Researcher: The target is the toxin RelG: MYKIIFTQRALKDWEKLSRENQNRIAKKLKEYAEEPLKYARKLINPKIGTYRFRIGDYRVIFDVNGENIVILRIGHRKEIYK

The starting binder is an antibody Fv: VH: EVQLVESGGGLIQPGGSLRLSCAASGFTFPFTMMSWVRQAPGKGLEWVSVIVADFAIQYADSVKGRFTISRDNSKNTLYLQMSSLRAEDTAVYYCARFRSGTIHYWGQGTMVTVSS VL: DIQMTQSPFTLSASVGDRVTITCRASQSIGNDVNWYQQKPGKAPKLLIYAASNLQSGVPSRFSGSESGTDFTLTISSLQPEDFATYYCQQNYNTQYTFGQGTKVEIK

Co-folded model of the target and the binder:
Amino acid sequence: MYKIIFTQRALKDWEKLSRENQNRIAKKLKEYAEEPLKYARKLINPKIGTYRFRIGDYRVIFDVNGENIVILRIGHRKEIYK
Amino acid sequence: EVQLVESGGGLIQPGGSLRLSCAASGFTFPFTMMSWVRQAPGKGLEWVSVIVADFAIQYADSVKGRFTISRDNSKNTLYLQMSSLRAEDTAVYYCARFRSGTIHYWGQGTMVTVSS
Amino acid sequence: DIQMTQSPFTLSASVGDRVTITCRASQSIGNDVNWYQQKPGKAPKLLIYAASNLQSGVPSRFSGSESGTDFTLTISSLQPEDFATYYCQQNYNTQYTFGQGTKVEIK
């Protein structure tokens, strides 16, 4: 079981989300943490991170470090890559 | 008005266990970030742990493996389960409503003393 | 690791004085610095966030500024209620490192 760790930037992103989206994303992240690389896509542009999860219109950008899923960014698909 | 009220502090011997509680009111508690911060007598502030919603948890290296942060959203309560306590864990423990590392609201603190 | 070095550790001042407290970060951290005030036996209180933004309800005699890795808390005219210990804190990364504190005492 991977542990989910938030970077400081990801914490700021999380706090901007609505309660509804926080709930949806939390449920999916717990599910995906059992097999993160099975559900992830590798990003072409490594500047913002190595992998992403898709959760509806939202994206979660992360790296894997040992047993940790290190969440780098969370945001709407229209905004997160800018 | 936001209020955070800690309880459960006391005197405990080294190696002992203690659970701190923090009753929260005046805000929507589920899915918030909550934290524990401690202050040894006559010393500065030290961050202890953060919980994001009910699943993303981080600890300071000094307490990792010995302390467990948790919450009960139905009771608007934050917990810190402390085990394998050491003399250096002696401190006032503050409950905090945490926003990206900025603490806008602090509780009054509860004193934990670890002494033979 | 990010260290936050506060100076001075103790400061003696009179009511009406201009007081300046400095905090130096061991690396570049942008404006990710908070300032807290703590009176004896009480919990800390947020004064300044993001280096220069005054928290709601904090008197305008408090201000914060930054220059490179140096961060400054200024009290323009010290009042009796301002005798306290002041802490800076970085929130650039998840260490959330606090400075050692500056005690402001009556001269």

Where does it sit?

Modeller: On helices carrying Gln8, Leu11, Lys12, Trp14, Glu15, Arg19, Gln22, Asn23, Ala26 and Lys30, and beside them strand residues Ile4 to Phe6. Binder residues are marked HC or LC for heavy or light chain, unmarked ones are the target's, and numbering is sequential along each chain. Every effect comes from rating a predicted interface, so structures and outcomes are computed, not measured. Each round starts from the template, the best design so far.

Researcher: If you tried HC Phe31His/LC Asn93Asp, what would you anticipate?

Modeller: A decline in predicted binding, so the template stays. HC Phe31 in CDR-H1 rests against Gln22 and Asn23, while LC Asn93 in CDR-L3 has no stable contact. The variant cannot be placed reliably, leaving it unclear whether the more polar ring or the added charge is responsible.

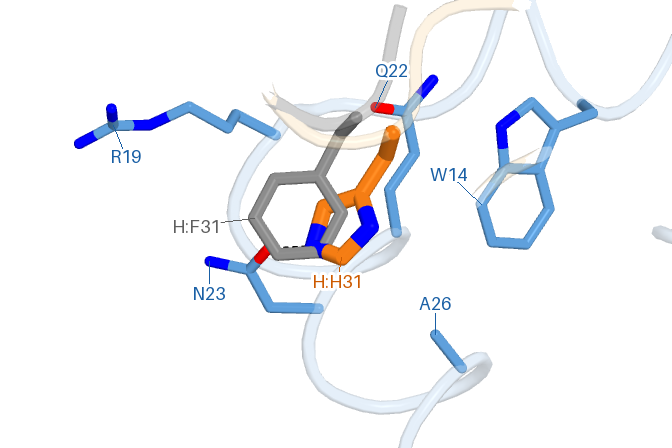
HC Phe31His near Gln22 and Asn23, with the old side chain gray, the new one orange and target residues blue. In every panel, a dashed line is a polar contact in that particular model; the text goes by what most predictions agree on, which may be fewer bonds.

Researcher: Does HC Phe55Val/LC Asn91Ile compromise recognition?

Modeller: No, predicted recognition improves, and this becomes the template. In CDR-H2, HC Phe55 spans Ile4, Phe6, Trp14, Ala26, Leu29 and Lys30, while valine reaches only the last three. LC 91 keeps its backbone hydrogen bond to Gln8. HC Ala56 now meets Ile4, HC Asp54 packs against Lys30, and HC Ser100 bonds to the Leu11 backbone. A smaller side chain may let the loops settle closer, though either swap could be responsible.

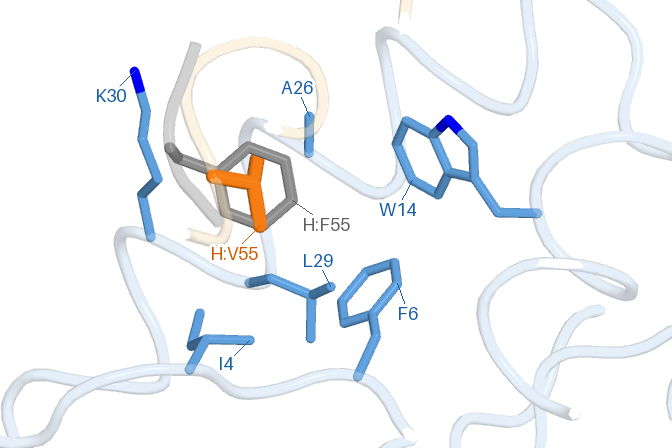
HC Phe55Val among Phe6, Trp14, Ala26, Leu29 and Lys30.

Researcher: If we make HC Gln58Asn/LC Tyr92Glu, do we lose affinity?

Modeller: No, predicted affinity is kept, and so is the template. The shorter amide at HC 58 retains a hydrogen bond to the Phe6 backbone but leaves Ile5. LC 92 only grazes Gln8 either way. HC Ile57 gains a backbone bond with Ile4 and HC Phe31 reaches Arg19, without net benefit.

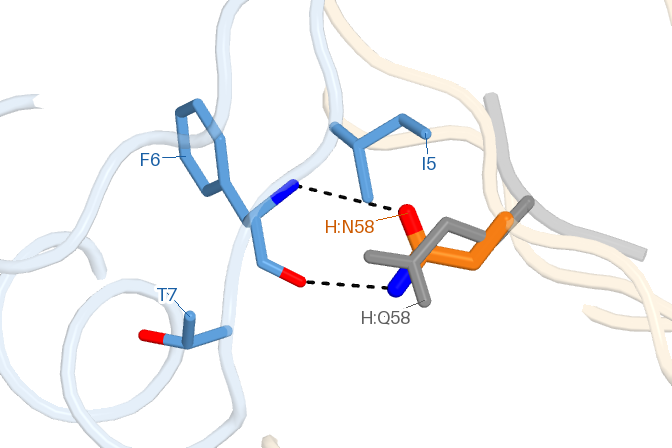
HC Gln58Asn beside Ile5, Phe6 and Thr7.

Researcher: Would LC Ile91Asn/Tyr92Ser disrupt binding?

Modeller: Yes, predicted binding is severely disrupted, and the pair is dropped. Both positions lie by Gln8 in the template, but the variant has no trustworthy pose. The starting design docks with LC Asn91, and glutamate is tolerated at LC 92, so the serine or the combination may be the problem.

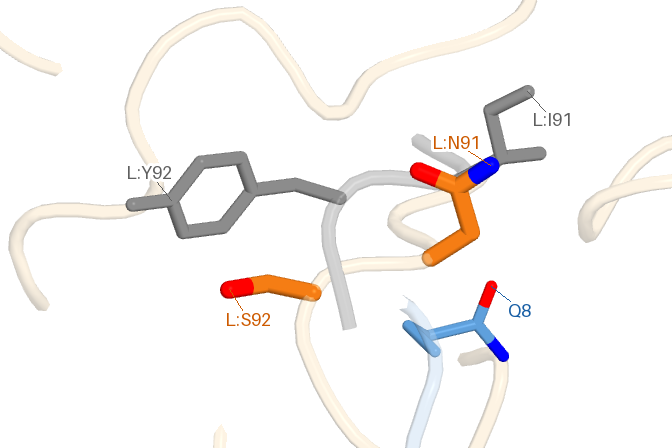
LC Ile91Asn/Tyr92Ser next to Gln8.

Researcher: What would you expect from HC Phe31Asn?

Modeller: Essentially no change in predicted binding, so phenylalanine stays. The ring's packing on Asn23 gives way to hydrogen bonds with Asn23 and Trp14, plus contact with Gln22. An amide suits these polar neighbours, but lost bonds from HC Gln58 to Phe6 and HC Ser100 to Gln8 may offset that.

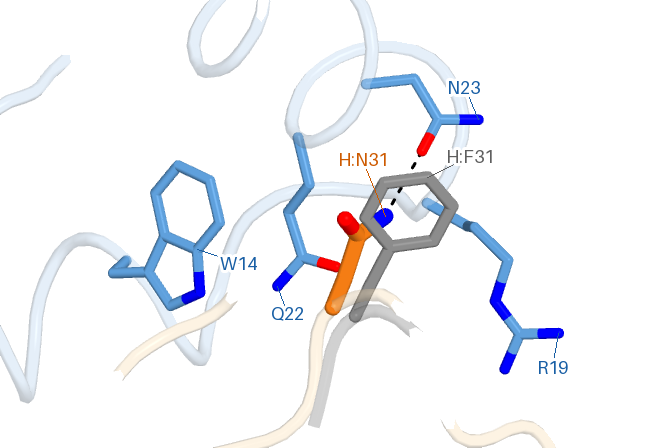
HC Phe31Asn facing Trp14, Gln22 and Asn23.

Researcher: Does HC Ala56Gly/LC Asp32Glu compromise recognition?

Modeller: No, modelled recognition improves, and both swaps enter the template. Glycine gives up most of alanine's contact with Ile4 and Phe6, while the longer acid in CDR-L1 preserves the salt bridge to Lys12. HC Ile57 gains the backbone bond with Ile4 and HC Phe31 meets Arg19, although HC Gln58 loses its Phe6 bond. Glycine may help the loop approach the strand, but its effect is not isolated.

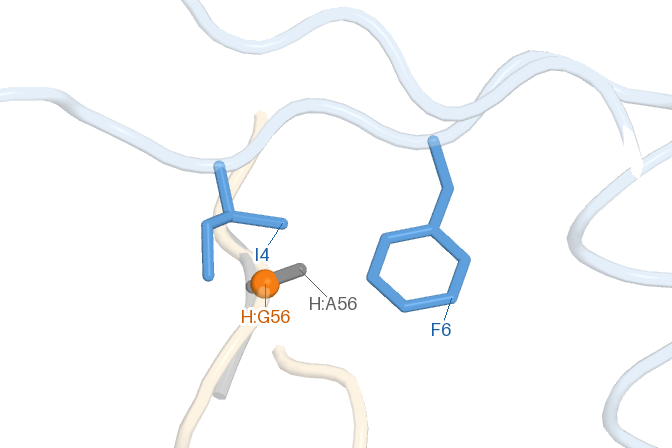
HC Ala56Gly beside Ile4 and Phe6.

Researcher: Do we lose affinity with HC Thr28Asp?

Modeller: No, computed affinity holds, and the template is unchanged. This CDR-H1 position trades a hydrogen bond to Arg19 for a salt bridge, while HC Phe31 loses its Trp14 bond and Gln22 contact. Those losses may cancel whatever the charge pair offers.

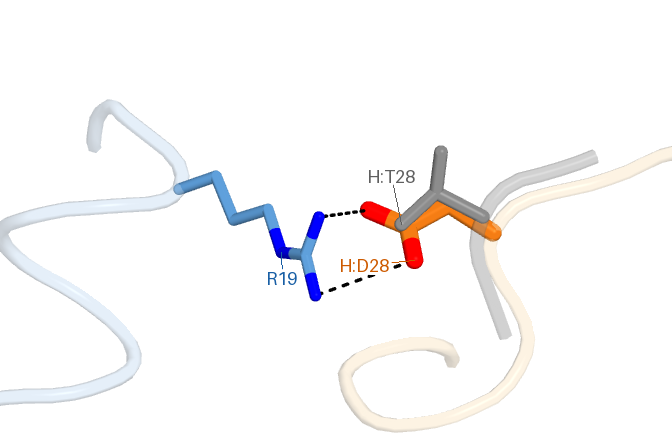
HC Thr28Asp opposite Arg19.

Researcher: Would HC Met33Ala/LC Ile91Val disrupt binding?

Modeller: No, it enhances predicted binding and gives a new template. Methionine in CDR-H1 lies across Leu11, Trp14 and Glu15, whereas alanine has no consistent contact here. LC 91 still bonds to Gln8 through its backbone, and HC Ser100 loses its Leu11 bond. These contacts don't explain the gain, though relief of crowding is possible.

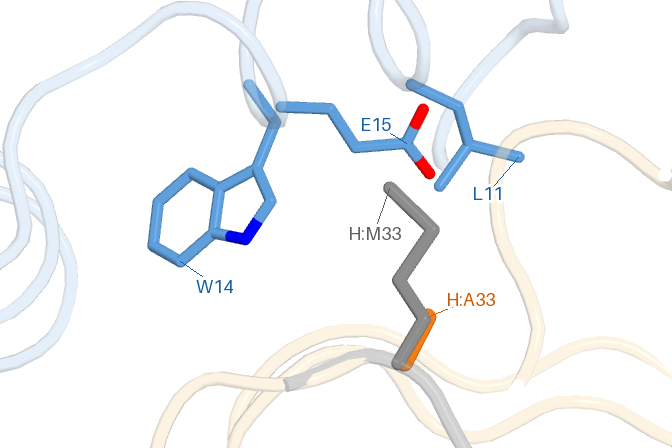
HC Met33Ala facing Leu11, Trp14 and Glu15.

Researcher: What do you anticipate for HC Thr28Leu/Ile57Phe?

Modeller: About the same predicted binding, so neither is kept. Leucine scarcely reaches Arg19, which threonine packs against, and HC Phe31 loses its Trp14 bond. HC 57 holds Ile4 backbone to backbone, which probably explains why a different side chain is tolerated.

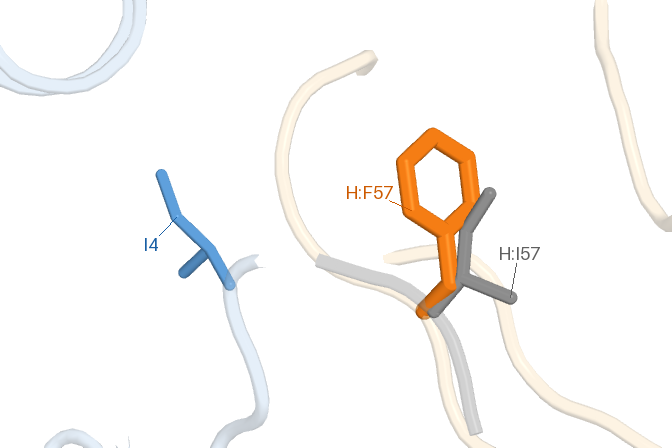
HC Ile57Phe alongside Ile4.

Researcher: Does HC Val55Leu/Arg99Tyr compromise recognition?

Modeller: No, modelled recognition is unaffected, and the template stands. Leucine adds Trp14 and Leu29 to valine's current contacts with Phe6, Ala26 and Lys30. In CDR-H3, tyrosine largely loses arginine's contact with Glu15, which forms a salt bridge with HC Arg97 instead. Filling more of the hydrophobic patch brings no net gain in this pairing.

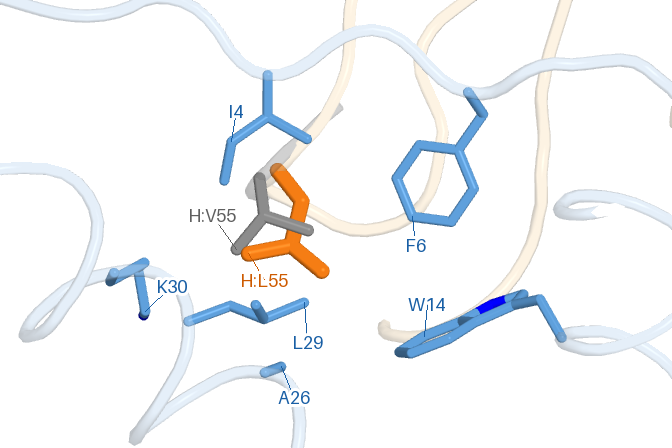
HC Val55Leu among Phe6, Trp14, Ala26, Leu29 and Lys30.

Researcher: If we make LC Tyr96Arg, does affinity fall?

Modeller: No, predicted affinity is level, and tyrosine stays. It packs against Gln8 and hydrogen-bonds to it, while the long, flexible arginine bonds to the Phe6 backbone instead. HC Gly101 takes over from HC Ser100 in bonding to Gln8, so this looks like an even exchange.

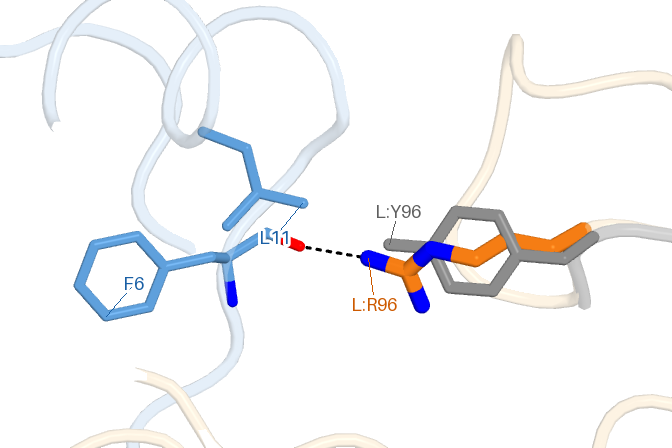
LC Tyr96Arg near Phe6 and Leu11, with the old binder laid onto the new pose.

Researcher: Would HC Val52Trp/Gly56Met disrupt binding?

Modeller: Yes, computed binding drops sharply, and the template remains. HC Val52 nestles against Phe6, Leu11 and Trp14, and HC Gly56 skims Ile4 and Phe6. No credible pose emerges with the two larger side chains. Crowding in CDR-H2 is a likely cause, but neither swap can be singled out.

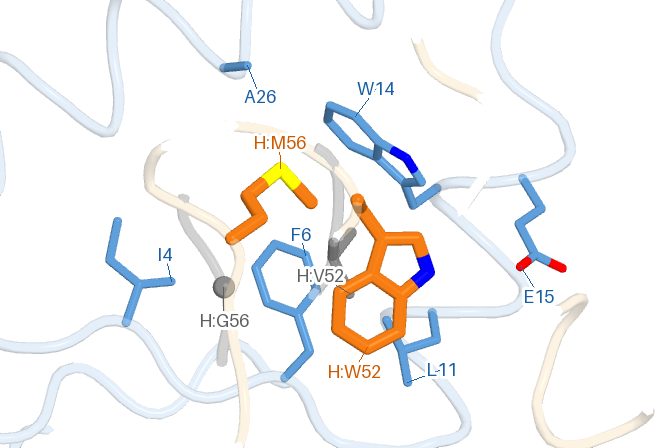
HC Val52Trp/Gly56Met against Ile4, Phe6, Leu11 and Trp14.

Researcher: What would you expect from HC Gln58Asn alone?

Modeller: An improvement in predicted binding, and it joins the template. Both amides rest on Ile5, and HC Phe31 gains packing against Trp14. The shorter side chain may fit better beside the strand. Its earlier neutral result comes with LC Tyr92Glu and a different template, so context seems to matter.

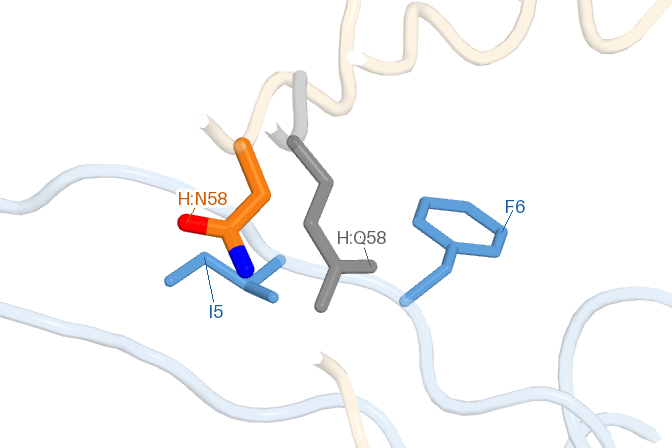
HC Gln58Asn next to Ile5 and Phe6.

Researcher: Does HC Phe31Gly/LC Asn93Ser compromise recognition?

Modeller: No, predicted recognition is much the same, and the template stays. Glycine keeps the backbone bond to Trp14 but sheds the ring's packing on Trp14, Arg19, Gln22 and Asn23. LC 93 loses its faint contact with Thr7 and Gln8, and the salt bridge from LC Glu32 to Lys12 disappears. The contacts don't explain why this costs so little.

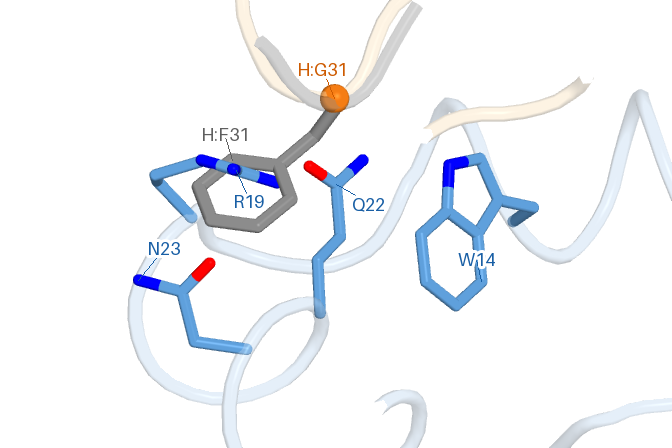
HC Phe31Gly near Trp14, Arg19, Gln22 and Asn23.

Researcher: Do we lose affinity with HC Phe31Gly/LC Val91Ile?

Modeller: No, modelled affinity is maintained, with no change of template. Either branched side chain at LC 91 packs against Gln8. Glycine again retains only the Trp14 bond, and the Lys12 salt bridge again goes. Together, these rounds suggest the ring at HC 31 is dispensable.

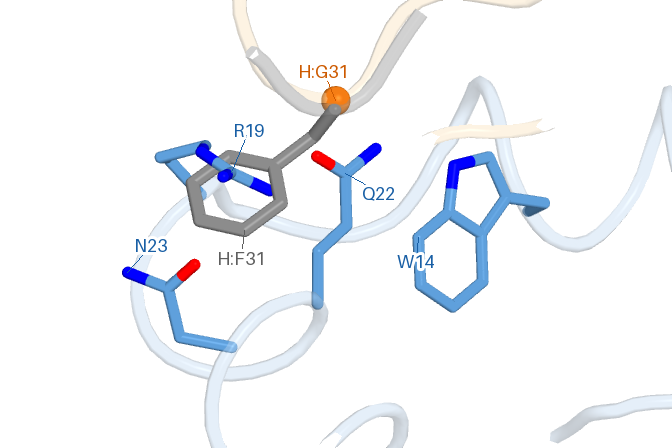
HC Phe31Gly opposite Trp14, Arg19, Gln22 and Asn23.

Researcher: Would HC Pro30Glu/Arg99Lys disrupt binding?

Modeller: No, it strengthens predicted binding, and both are kept. HC 30 has no lasting contact before or after, and HC 99 only brushes Glu15. Elsewhere, HC Thr28 bonds to Arg19, HC Asp54 packs against Lys30, and LC Asn93 makes a backbone bond with Gln8, while LC Val91 leaves Gln8. The benefit is probably indirect, perhaps through loop shape.

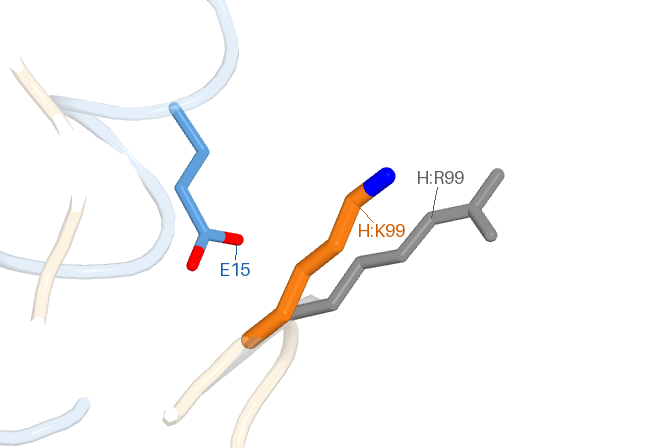
HC Arg99Lys near Glu15.

Researcher: Which design comes out best?

Modeller: That last one, with a confidently modelled interface and far better predicted binding than the start. It carries HC Pro30Glu/Met33Ala/Phe55Val/Ala56Gly/Gln58Asn/Arg99Lys and LC Asp32Glu/Asn91Val: VH: EVQLVESGGGLIQPGGSLRLSCAASGFTFEFTAMSWVRQAPGKGLEWVSVIVADVGINYADSVKGRFTISRDNSKNTLYLQMSSLRAEDTAVYYCARFKSGTIHYWGQGTMVTVSS VL: DIQMTQSPFTLSASVGDRVTITCRASQSIGNEVNWYQQKPGKAPKLLIYAASNLQSGVPSRFSGSESGTDFTLTISSLQPEDFATYYCQQVYNTQYTFGQGTKVEIK

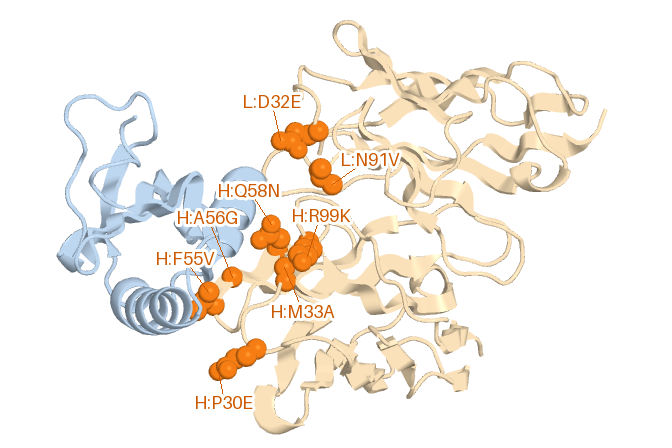
The final complex, with the target pale blue, the binder pale orange and changed side chains as orange spheres.

Researcher: What does this target want from a binder?

Modeller: The predictions favor compact hydrophobic side chains over Phe6, Leu11, Trp14 and Ala26, supplied by HC Ala33, Val52 and Val55. Along the strand, they favor glycine at HC 56, a backbone bond from HC 57 to Ile4, and a short amide at HC 58 beside Ile5 and Phe6.

Around that core, the preferred design sets acids at HC 54 and LC 32 against Lys30 and Lys12, and hydroxyls at HC 28 and HC 100 against Arg19 and Glu15. CDR-L3 meets Gln8 through its backbone, with a branched hydrophobic residue at LC 91. HC 31 accepts phenylalanine, asparagine or glycine.

The combinations to avoid are bulk at HC 52 and 56 together, LC Ile91Asn/Tyr92Ser, and HC Phe31His/LC Asn93Asp. Since most gains come from paired swaps, individual preferences remain inferences, but the predictions seem to favor a close fit over simply adding contacts.